The 13 kDa ribonucleoprotein-associated protein, a eukaryotic RNA-binding protein, poses a mixed chemical problem. Its largely helical site sets hydrophobic side chains among acidic, basic and amide groups, so a binder must cover the oily patches while accommodating their polar neighbours. Every structure and binding effect described here is computed, not measured.

Target sequence: MSAPNPKAFPLADANLTNQILDLVQQAGQYKQLKKGANEATKTLNRGIAEFIVLTADTEPIEILLHLPLLCEDKNVPYVFVPSKTALGRACDVTRPVIACSVTTNEARELQSQIETIKRKIETLLI

The starting minibinder has 81 residues, with an acidic loop followed by two helices: DDEFDDDEFDDDDEDDQSPAGQIRLLRILRKYIVIIIRRLGRKARRSGSRLARRILRRLIRYNREAIEFIDRVVAELEALQ

Backbone model:
């Protein structure tokens, strides 16, 4: 059993991780998902990100660390989940995904679920 | 609003696994980190919340460490040429 990287903060527990991954999968179906650290950065700069998902098992973790900082600047929730392989599956790709962005949509069909997850993420940042 | 010029995050090179491709991506990331740290260093000093200032300072420190890491990796990749 490997210890999680202390820089991967906040880290979702198993139950919240499953809820996040389910919402990521739905966001992909509604075209409210951008995959990858670079695409996530773009959504933050453009002001369309609802929340950011990162992965705690990314090596080197240093390639992700600008995202928490930018999220704090833009007041966007962010959270680490344990596995980039699991995030890749939730994103419906066959490769690991180290980060992704759940984005806004004018139709707002996922908005209630998105707001619920954002509130849960915010409780992790004490 | 000041937005980053995200044209430099062109995804065409994300699949380039060569040392030159990896160096290019790391240098772009390094540039972004420098810009973000400079902008947010001023914000961290001006924030009224003690918790917000602590979080920002910690994240800025992590990102300075990331710059040092990137510089080492780029040097190693250049040595492989």
């Amino acid at each position: 059993m490997s210890a999680p990287n202390p820089k991967a903060f906040p880290l979702a527990d198993a139950n919240l991780t499953n809820q996040i991954l389910d919402l990521v999968q739905q966001a992909g179906q509604y075209k409210q998902l951008k995959k990858g650290a670079n695409e996530a950065t773009k959504t933050l700069n453009r002001g369309i990100a609802e929340f950011i998902v990162l992965t705690a098992d990314t090596e080197p973790i240093e390639i992700l660390l600008h995202l928490p900082l930018l999220c704090e600047d833009k007041n966007v929730p962010y959270v680490f989940v344990p596995s980039k392989t699991a995030l890749g599956r939730a994103c419906d790709v066959t490769r690991p995904v180290i980060a992704c962005s759940v984005t806004t949509n004018e139709a707002r069909e996922l908005q209630s679920q998105i707001e619920t997850i954002k509130r849960k993420i915010e409780t992790l940042l004490i | 609003d000041d937005e980053f010029d995200d044209d430099e995050f062109d995804d065409d090179d994300e699949d380039d696994q060569s040392p030159a491709g990896q160096i290019r991506l790391l240098r772009i990331l390094r540039k972004y980190i420098v810009i973000i740290i400079r902008r947010l260093g001023r914000k961290a000093r001006r924030s009224g919340s003690r918790l917000a200032r602590r979080i920002l300072r910690r994240l800025i420190r992590y990102n300075r460490e990331a710059i040092e890491f990137i510089d080492r990796v780029v040097a190693e990749l250049e040595a492989l040429q």

Each step mutates the current lead, initially this design. Mutations always belong to the binder.

## Step 1: I36L

Problem: Binder I36, in helix 1, rests against target L69. What does I36L do?

Solution: The variant is predicted to bind more tightly and becomes the current lead. The leucine meets target H66 and L70 instead. Moving the branch point away from the backbone probably improves the fit.

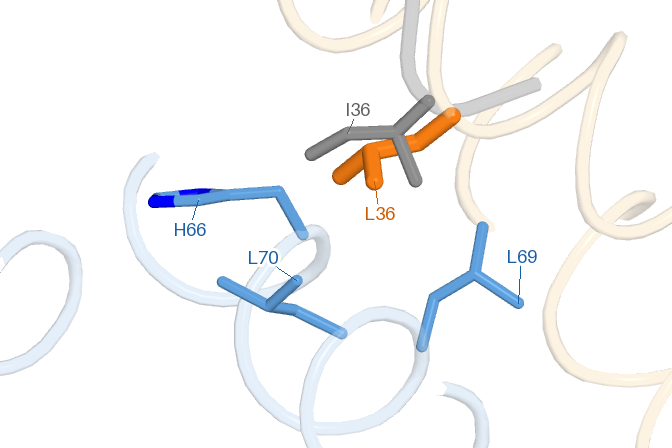
I36L beside target H66, L69 and L70, with the old side chain gray, the new one orange and target residues blue. Dashes in these pictures mark polar contacts in a single prediction; some don't hold up in repeat predictions, and the text doesn't count them.

## Step 2: L36Q, Y62D, F69Y

Problem: Binder L36 contacts target H66 and L70. In helix 2, Y62 meets target K7, and F69 covers target P60 and E62. What if all three become more polar?

Solution: The modelled interaction gets much weaker. The binder sits differently, Q36 and D62 have no stable partners, and Y69 keeps only target E62. Lost hydrophobic packing may be responsible, but no mutation is isolated.

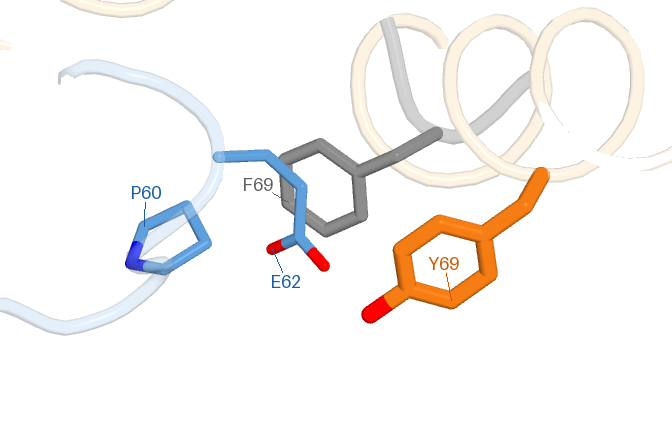
F69Y with target P60 and E62.

## Step 3: A66K

Problem: Binder A66, in helix 2, lies against target E62. How does lysine fare beside this acid?

Solution: Predicted binding is far weaker. The binder shifts, and the lysine finds no lasting contact. Despite its complementary charge, it is probably too long for the space.

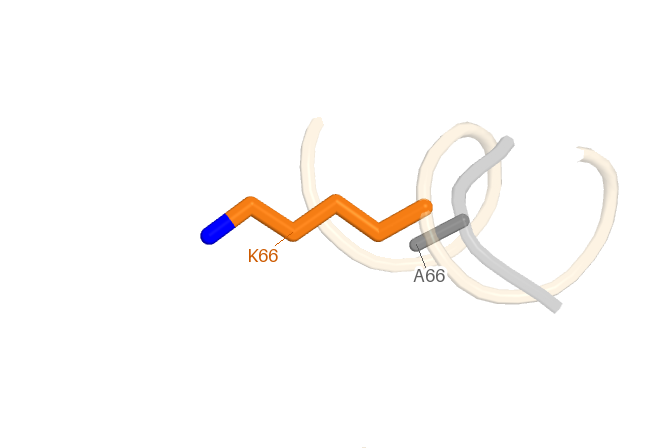
A66K, with the old binder laid onto the new pose and no target residue near enough to draw.

## Step 4: D10P, D15M, L25Y

Problem: In the binder's loop, D10 grazes target N38, while D15 has no regular partner; nor does L25 in helix 1. What follows from replacing all three?

Solution: The modelled interaction gets stronger, and all three mutations carry forward. Each new residue reaches target N38: P10 through a backbone hydrogen bond, Y25 through packing and a hydrogen bond, and M15 only faintly. Surrounding this amide plausibly helps, though the credit cannot be divided.

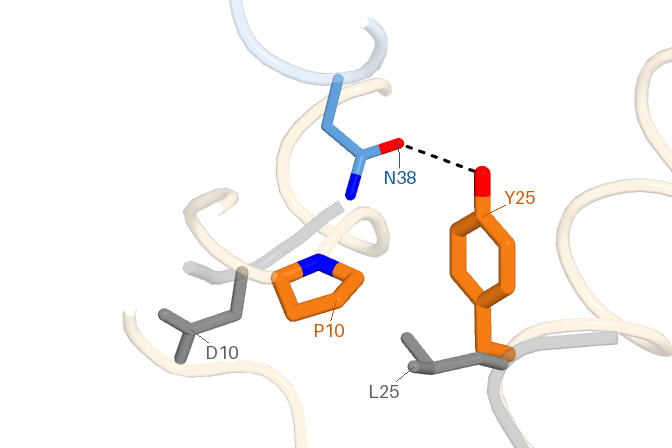
D10P and L25Y with target N38.

## Step 5: D7W, M15L, F69R

Problem: Binder loop residue D7 pairs with target R46, M15 brushes target N38, and F69 covers target P60 and E62. What does this combination change?

Solution: The variant is predicted to bind more weakly. R69 adds salt bridges to target E59 and E62, but W7 only skims target N45, and L15 remains marginal. Losing the loop's salt bridge may outweigh the gains.

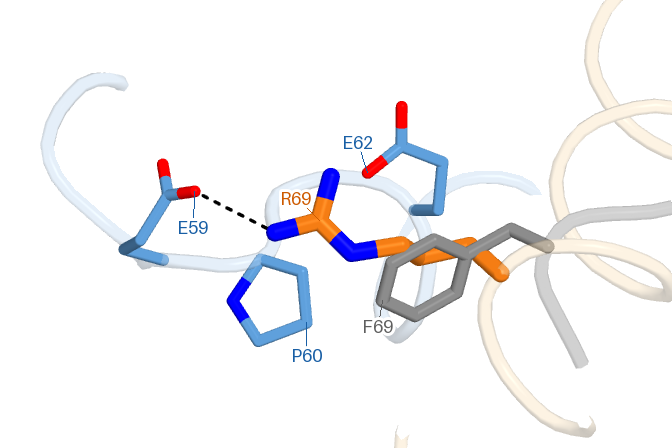
F69R with target E59, P60 and E62.

## Step 6: D11S, N63Y

Problem: Binder loop residue D11 pairs with target K42, near the like-charged E39. In helix 2, N63 hydrogen-bonds to the backbone of target L65 and H66. How do serine and tyrosine compare?

Solution: Computed binding weakens. S11 makes only glancing contacts, and Y63 leans on target L69 without either hydrogen bond. Those bonds may matter, since a bulky ring cannot reproduce a compact amide's geometry.

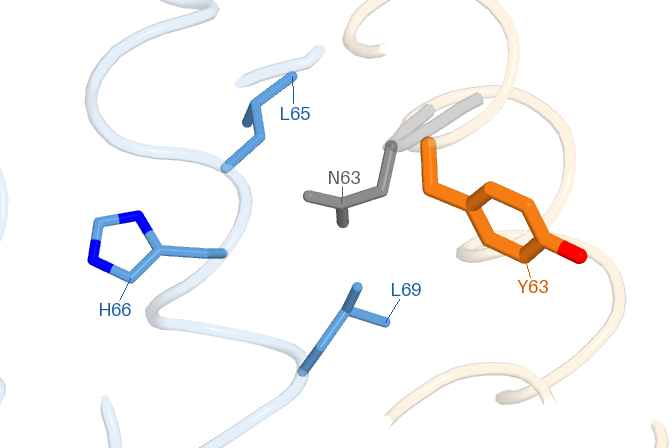
N63Y with target L65, H66 and L69.

## Step 7: F9L, Y32L

Problem: Binder F9, in the loop, contacts target N38 and T41 and makes a backbone hydrogen bond to K42. Binder Y32, in helix 1, contacts target T41, H66 and L70 and hydrogen-bonds to N45. What if both become leucine?

Solution: This design is predicted to bind more tightly and takes over as the current lead. L9 preserves its contacts, L32 keeps only target H66, and binder D6 gains packing against target N45. The contacts alone do not explain the improvement.

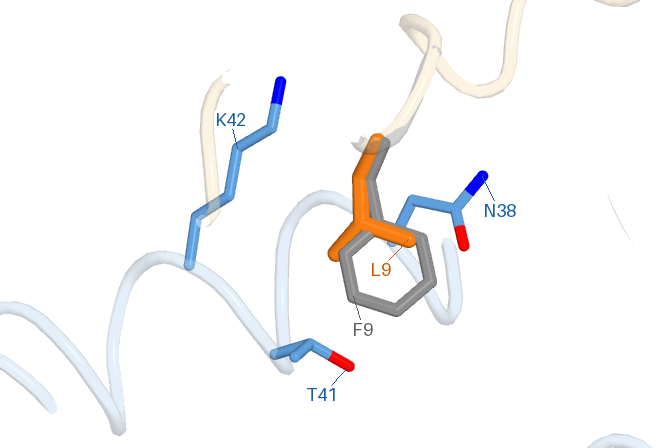
F9L with target N38, T41 and K42.

## Step 8: Y25L, R58W, F69K

Problem: Binder Y25 hydrogen-bonds to target N38. In helix 2, R58 lies on target F9, and F69 on target P60 and E62. What comes of changing all three?

Solution: The modelled interaction gets weaker. L25 loses the hydrogen bond, W58 spans target K7 and F9, and K69 trades its packing for a salt bridge to target E62. The losses at binder positions 25 and 69 are both plausible causes.

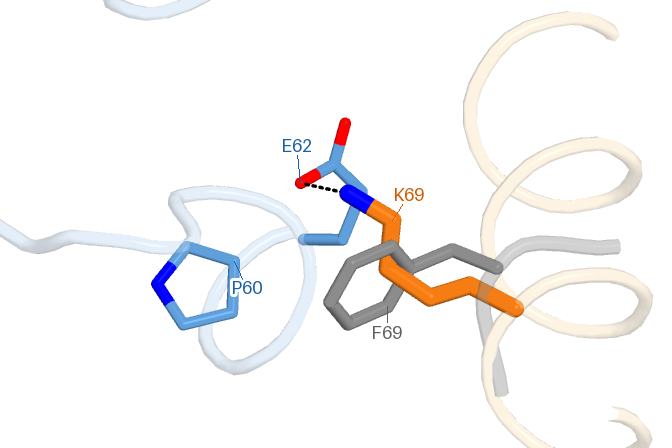
F69K with target P60 and E62.

## Step 9: D11A, L40A, R58W

Problem: Binder D11 pairs with target K42, and R58 meets target F9. L40, in helix 1, touches target L69, E72 and D73. What do two alanines and a tryptophan do?

Solution: Predicted binding is about the same, so the current lead stays. Both alanines make scant contact, while W58 retains target F9. Unless the effects cancel, binder D11 and L40 appear dispensable.

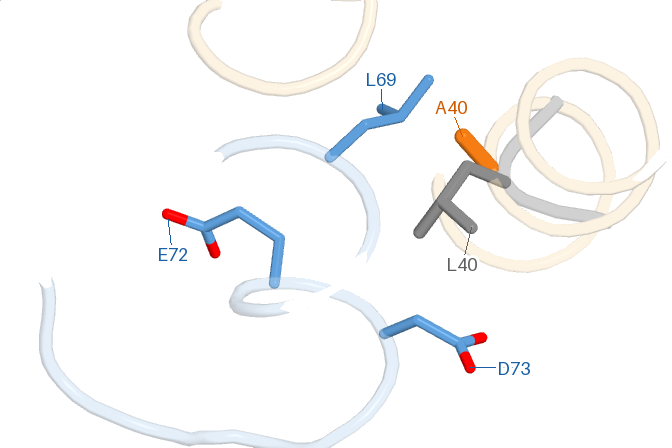
L40A with target L69, E72 and D73.

## Step 10: R39F, A66V

Problem: Binder R39, in helix 1, forms a salt bridge with target D73 near the like-charged K74. Binder A66 adjoins target E62. What if both become more hydrophobic?

Solution: Weaker binding is predicted. F39 touches target D73 but cannot complement its charge, and V66 reaches target E62 and L65. The cost could come from the lost salt bridge, crowding by valine, or both.

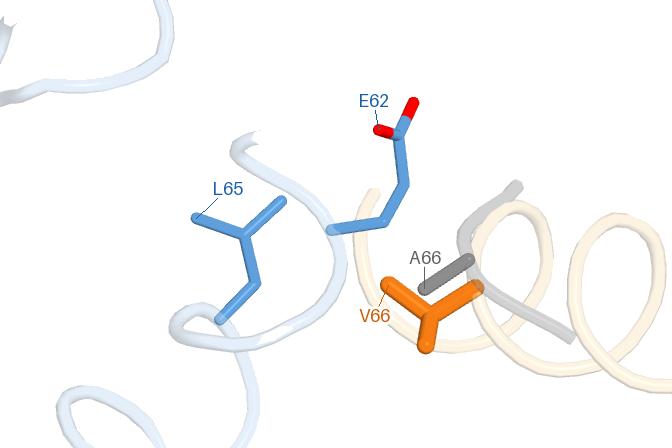
A66V with target E62 and L65.

## Step 11: D6N, L40A

Problem: Binder loop residue D6 touches target K42, hydrogen-bonds to N45 and pairs with R46. Binder L40 meets target L69, E72 and D73. What if one loses charge and the other bulk?

Solution: The modelled interaction is essentially unchanged, and neither mutation is kept. N6 hydrogen-bonds to target N45 and the K42 backbone, perhaps offsetting the loop's lost salt bridges to target R46. A40 still reaches target L69.

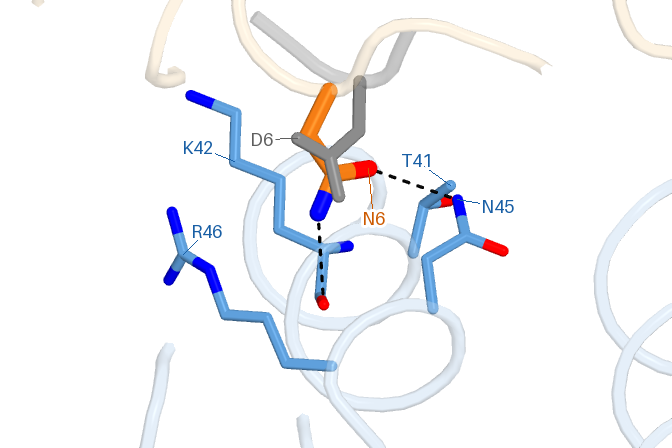
D6N with target T41, K42, N45 and R46.

## Step 12: R39L, L51E, E65D

Problem: Binder R39 pairs with target D73. In helix 2, L51 skims target L125 and I126, and E65 pairs with target K7. How does this trio fare?

Solution: The design is predicted to bind more weakly. L39 disengages, E51 stays peripheral, and D65 preserves the bridge to target K7. As in step 10, removing the arginine is a likely, though not isolated, cause.

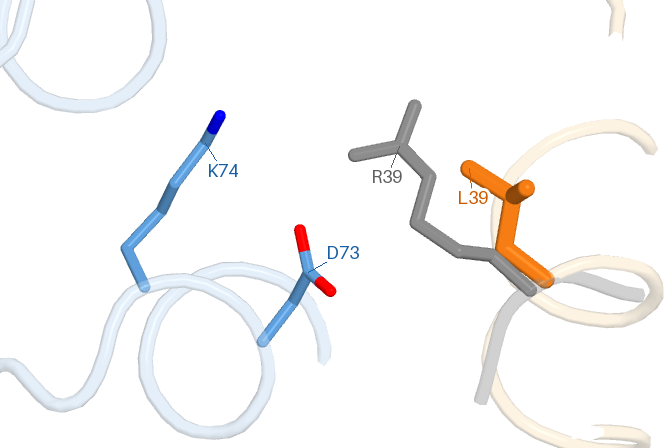
R39L with target D73 and K74.

## Step 13: L40K, N63L

Problem: Binder L40 contacts target L69, E72 and D73, while binder N63 bonds to the backbone of target L65 and H66. What if the first turns polar and the second nonpolar?

Solution: The computed interaction weakens. K40 gains a salt bridge to target D73, and L63 nestles against target L65, H66 and L69. Leucine's side chain cannot hydrogen-bond, which again suggests that the amide matters.

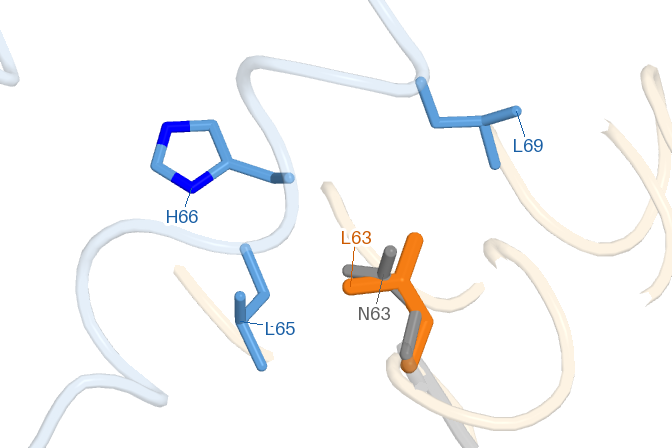
N63L with target L65, H66 and L69.

## Step 14: Y62E

Problem: Binder Y62 lies along target K7. What does glutamate do beside this lysine?

Solution: Predicted affinity holds level, and the current lead remains. The glutamate touches target K7 without forming a salt bridge, so this contact seems not to require a ring.

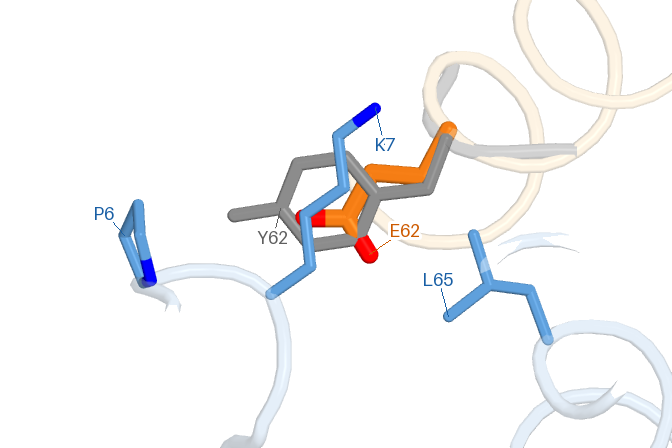
Y62E with target P6, K7 and L65.

## Step 15: D6Q, L40E

Problem: Binder D6 engages target K42, N45 and R46, and binder L40 meets target L69, E72 and D73. What do glutamine and glutamate bring?

Solution: The modelled interaction gets weaker. Q6 retains only target K42, the loop's bridges to target R46 disappear, and E40 puts negative charge beside target D73. Since D6N with L40A is tolerated, glutamine's extra length or charge repulsion may be responsible.

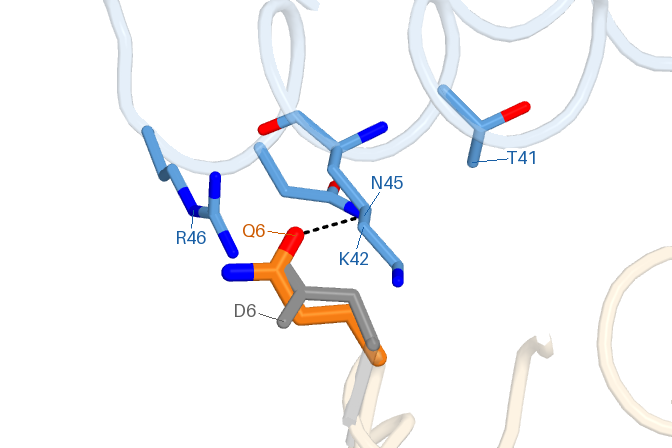
D6Q with target T41, K42, N45 and R46.

## Step 16: D12W

Problem: Binder loop residue D12 sits against target G36 and N38 and hydrogen-bonds to the backbone of target A37, N38 and E39, close to E39's negative charge. What does tryptophan do here?

Solution: Binding is predicted to weaken. W12 contacts target I63 instead, and binder L9 loses target T41 and K42. Aspartate probably caps the start of the target helix, accepting backbone hydrogen bonds that position the loop.

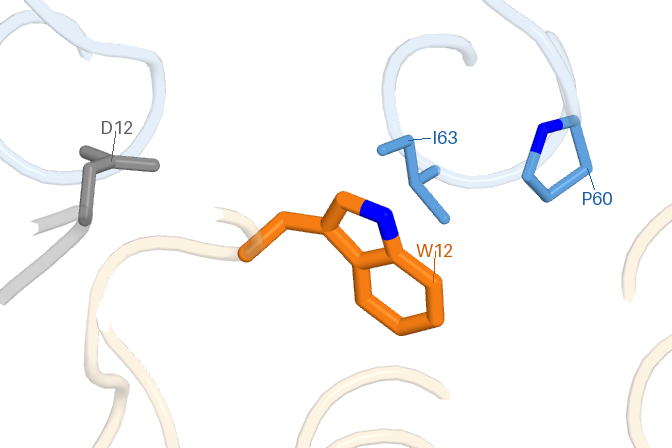
D12W with target P60 and I63, the old binder laid onto the new pose.

## Step 17: F4Y, D11E, E65M

Problem: Binder loop residue F4 grazes target N45, D11 pairs with target K42, and E65 with target K7. What is the effect of replacing them together?

Solution: The variant is expected to bind more weakly. Y4 remains marginal, E11 loses its bridge but stays near target E39, and M65 touches target K7 without pairing charges. Given step 9, uncompensated repulsion or the lost K7 bridge seems likelier to matter than the K42 bridge alone.

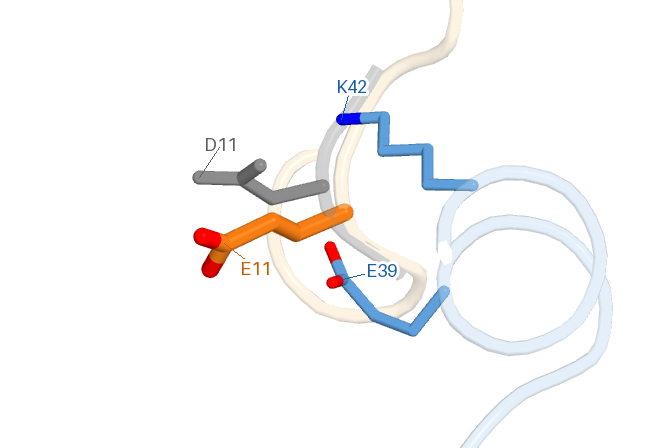
D11E with target E39 and K42.

## Step 18: D12Y

Problem: Binder D12 holds the backbone of target A37, N38 and E39. How does tyrosine, with its hydroxyl, compare?

Solution: The modelled interaction weakens. Like tryptophan, Y12 moves to target I63, and neighbouring loop contacts are lost. This supports the inference that the helix end favors a small hydrogen-bond acceptor.

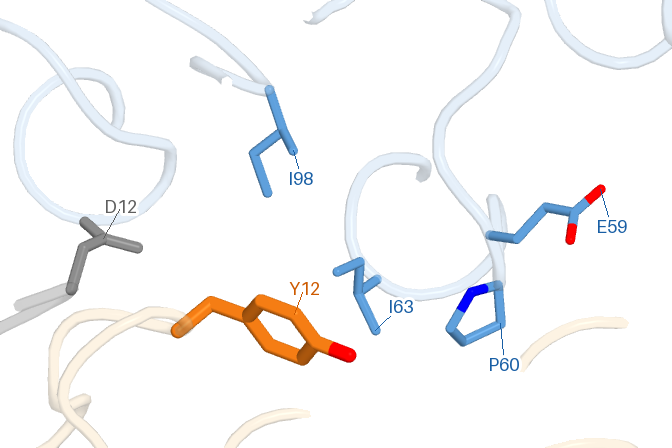
D12Y with target E59, P60, I63 and I98, the old binder laid onto the new pose.

## Step 19: R58K

Problem: Binder R58 rests on target F9. What if lysine carries the charge instead?

Solution: Predicted binding scarcely changes, and the mutation is not kept. K58 only brushes the ring, suggesting that this contact contributes little.

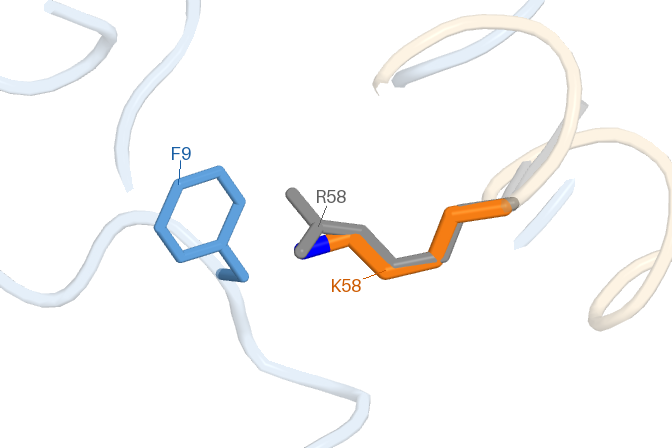
R58K with target F9.

## What this target wants

The best design comes from step 7 and carries F9L, D10P, D15M, L25Y, Y32L and I36L. It is predicted to bind far more tightly than the start, with a confidently modelled interface.

Final sequence: DDEFDDDELPDDDEMDQSPAGQIRYLRILRKLIVILIRRLGRKARRSGSRLARRILRRLIRYNREAIEFIDRVVAELEALQ

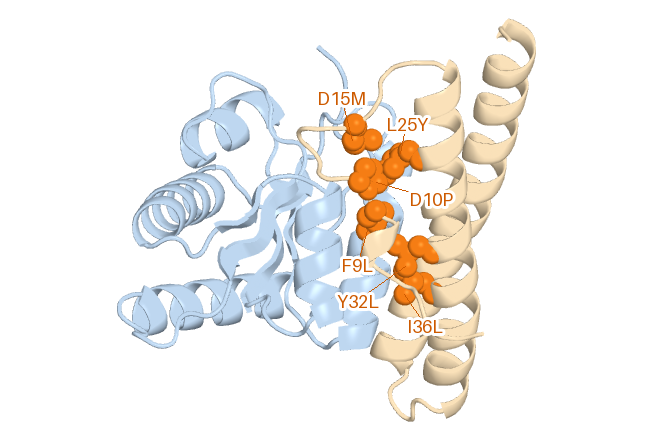
The final complex, target pale blue and binder pale orange, with side chains that differ from the start as orange spheres.

The predictions favor a hydrophobic centre, with binder L29, L32, L36, L59 and I60 covering the patch formed by target H66, P68, L69 and L70. Of these, only leucine at 36 is shown to help on its own. Alongside, they favor a small residue at binder position 66 and, judging from combined mutations, an amide at 63 for the target backbone and phenylalanine at 69 over target P60.

Around that centre, they favor well-placed polar groups: binder D12 at the start of the target helix, P10's backbone and Y25 around target N38, and probably R39 opposite target D73 and E65 opposite target K7. Binder positions 11, 40, 58 and 62 tolerate some substitutions.

The predictions argue against aromatic rings at binder position 12 and lysine at 66 and, less certainly, against a polar residue at 36 or an acid at 40. No variant that gains a salt bridge while giving up existing packing or hydrogen bonds is predicted to bind more tightly.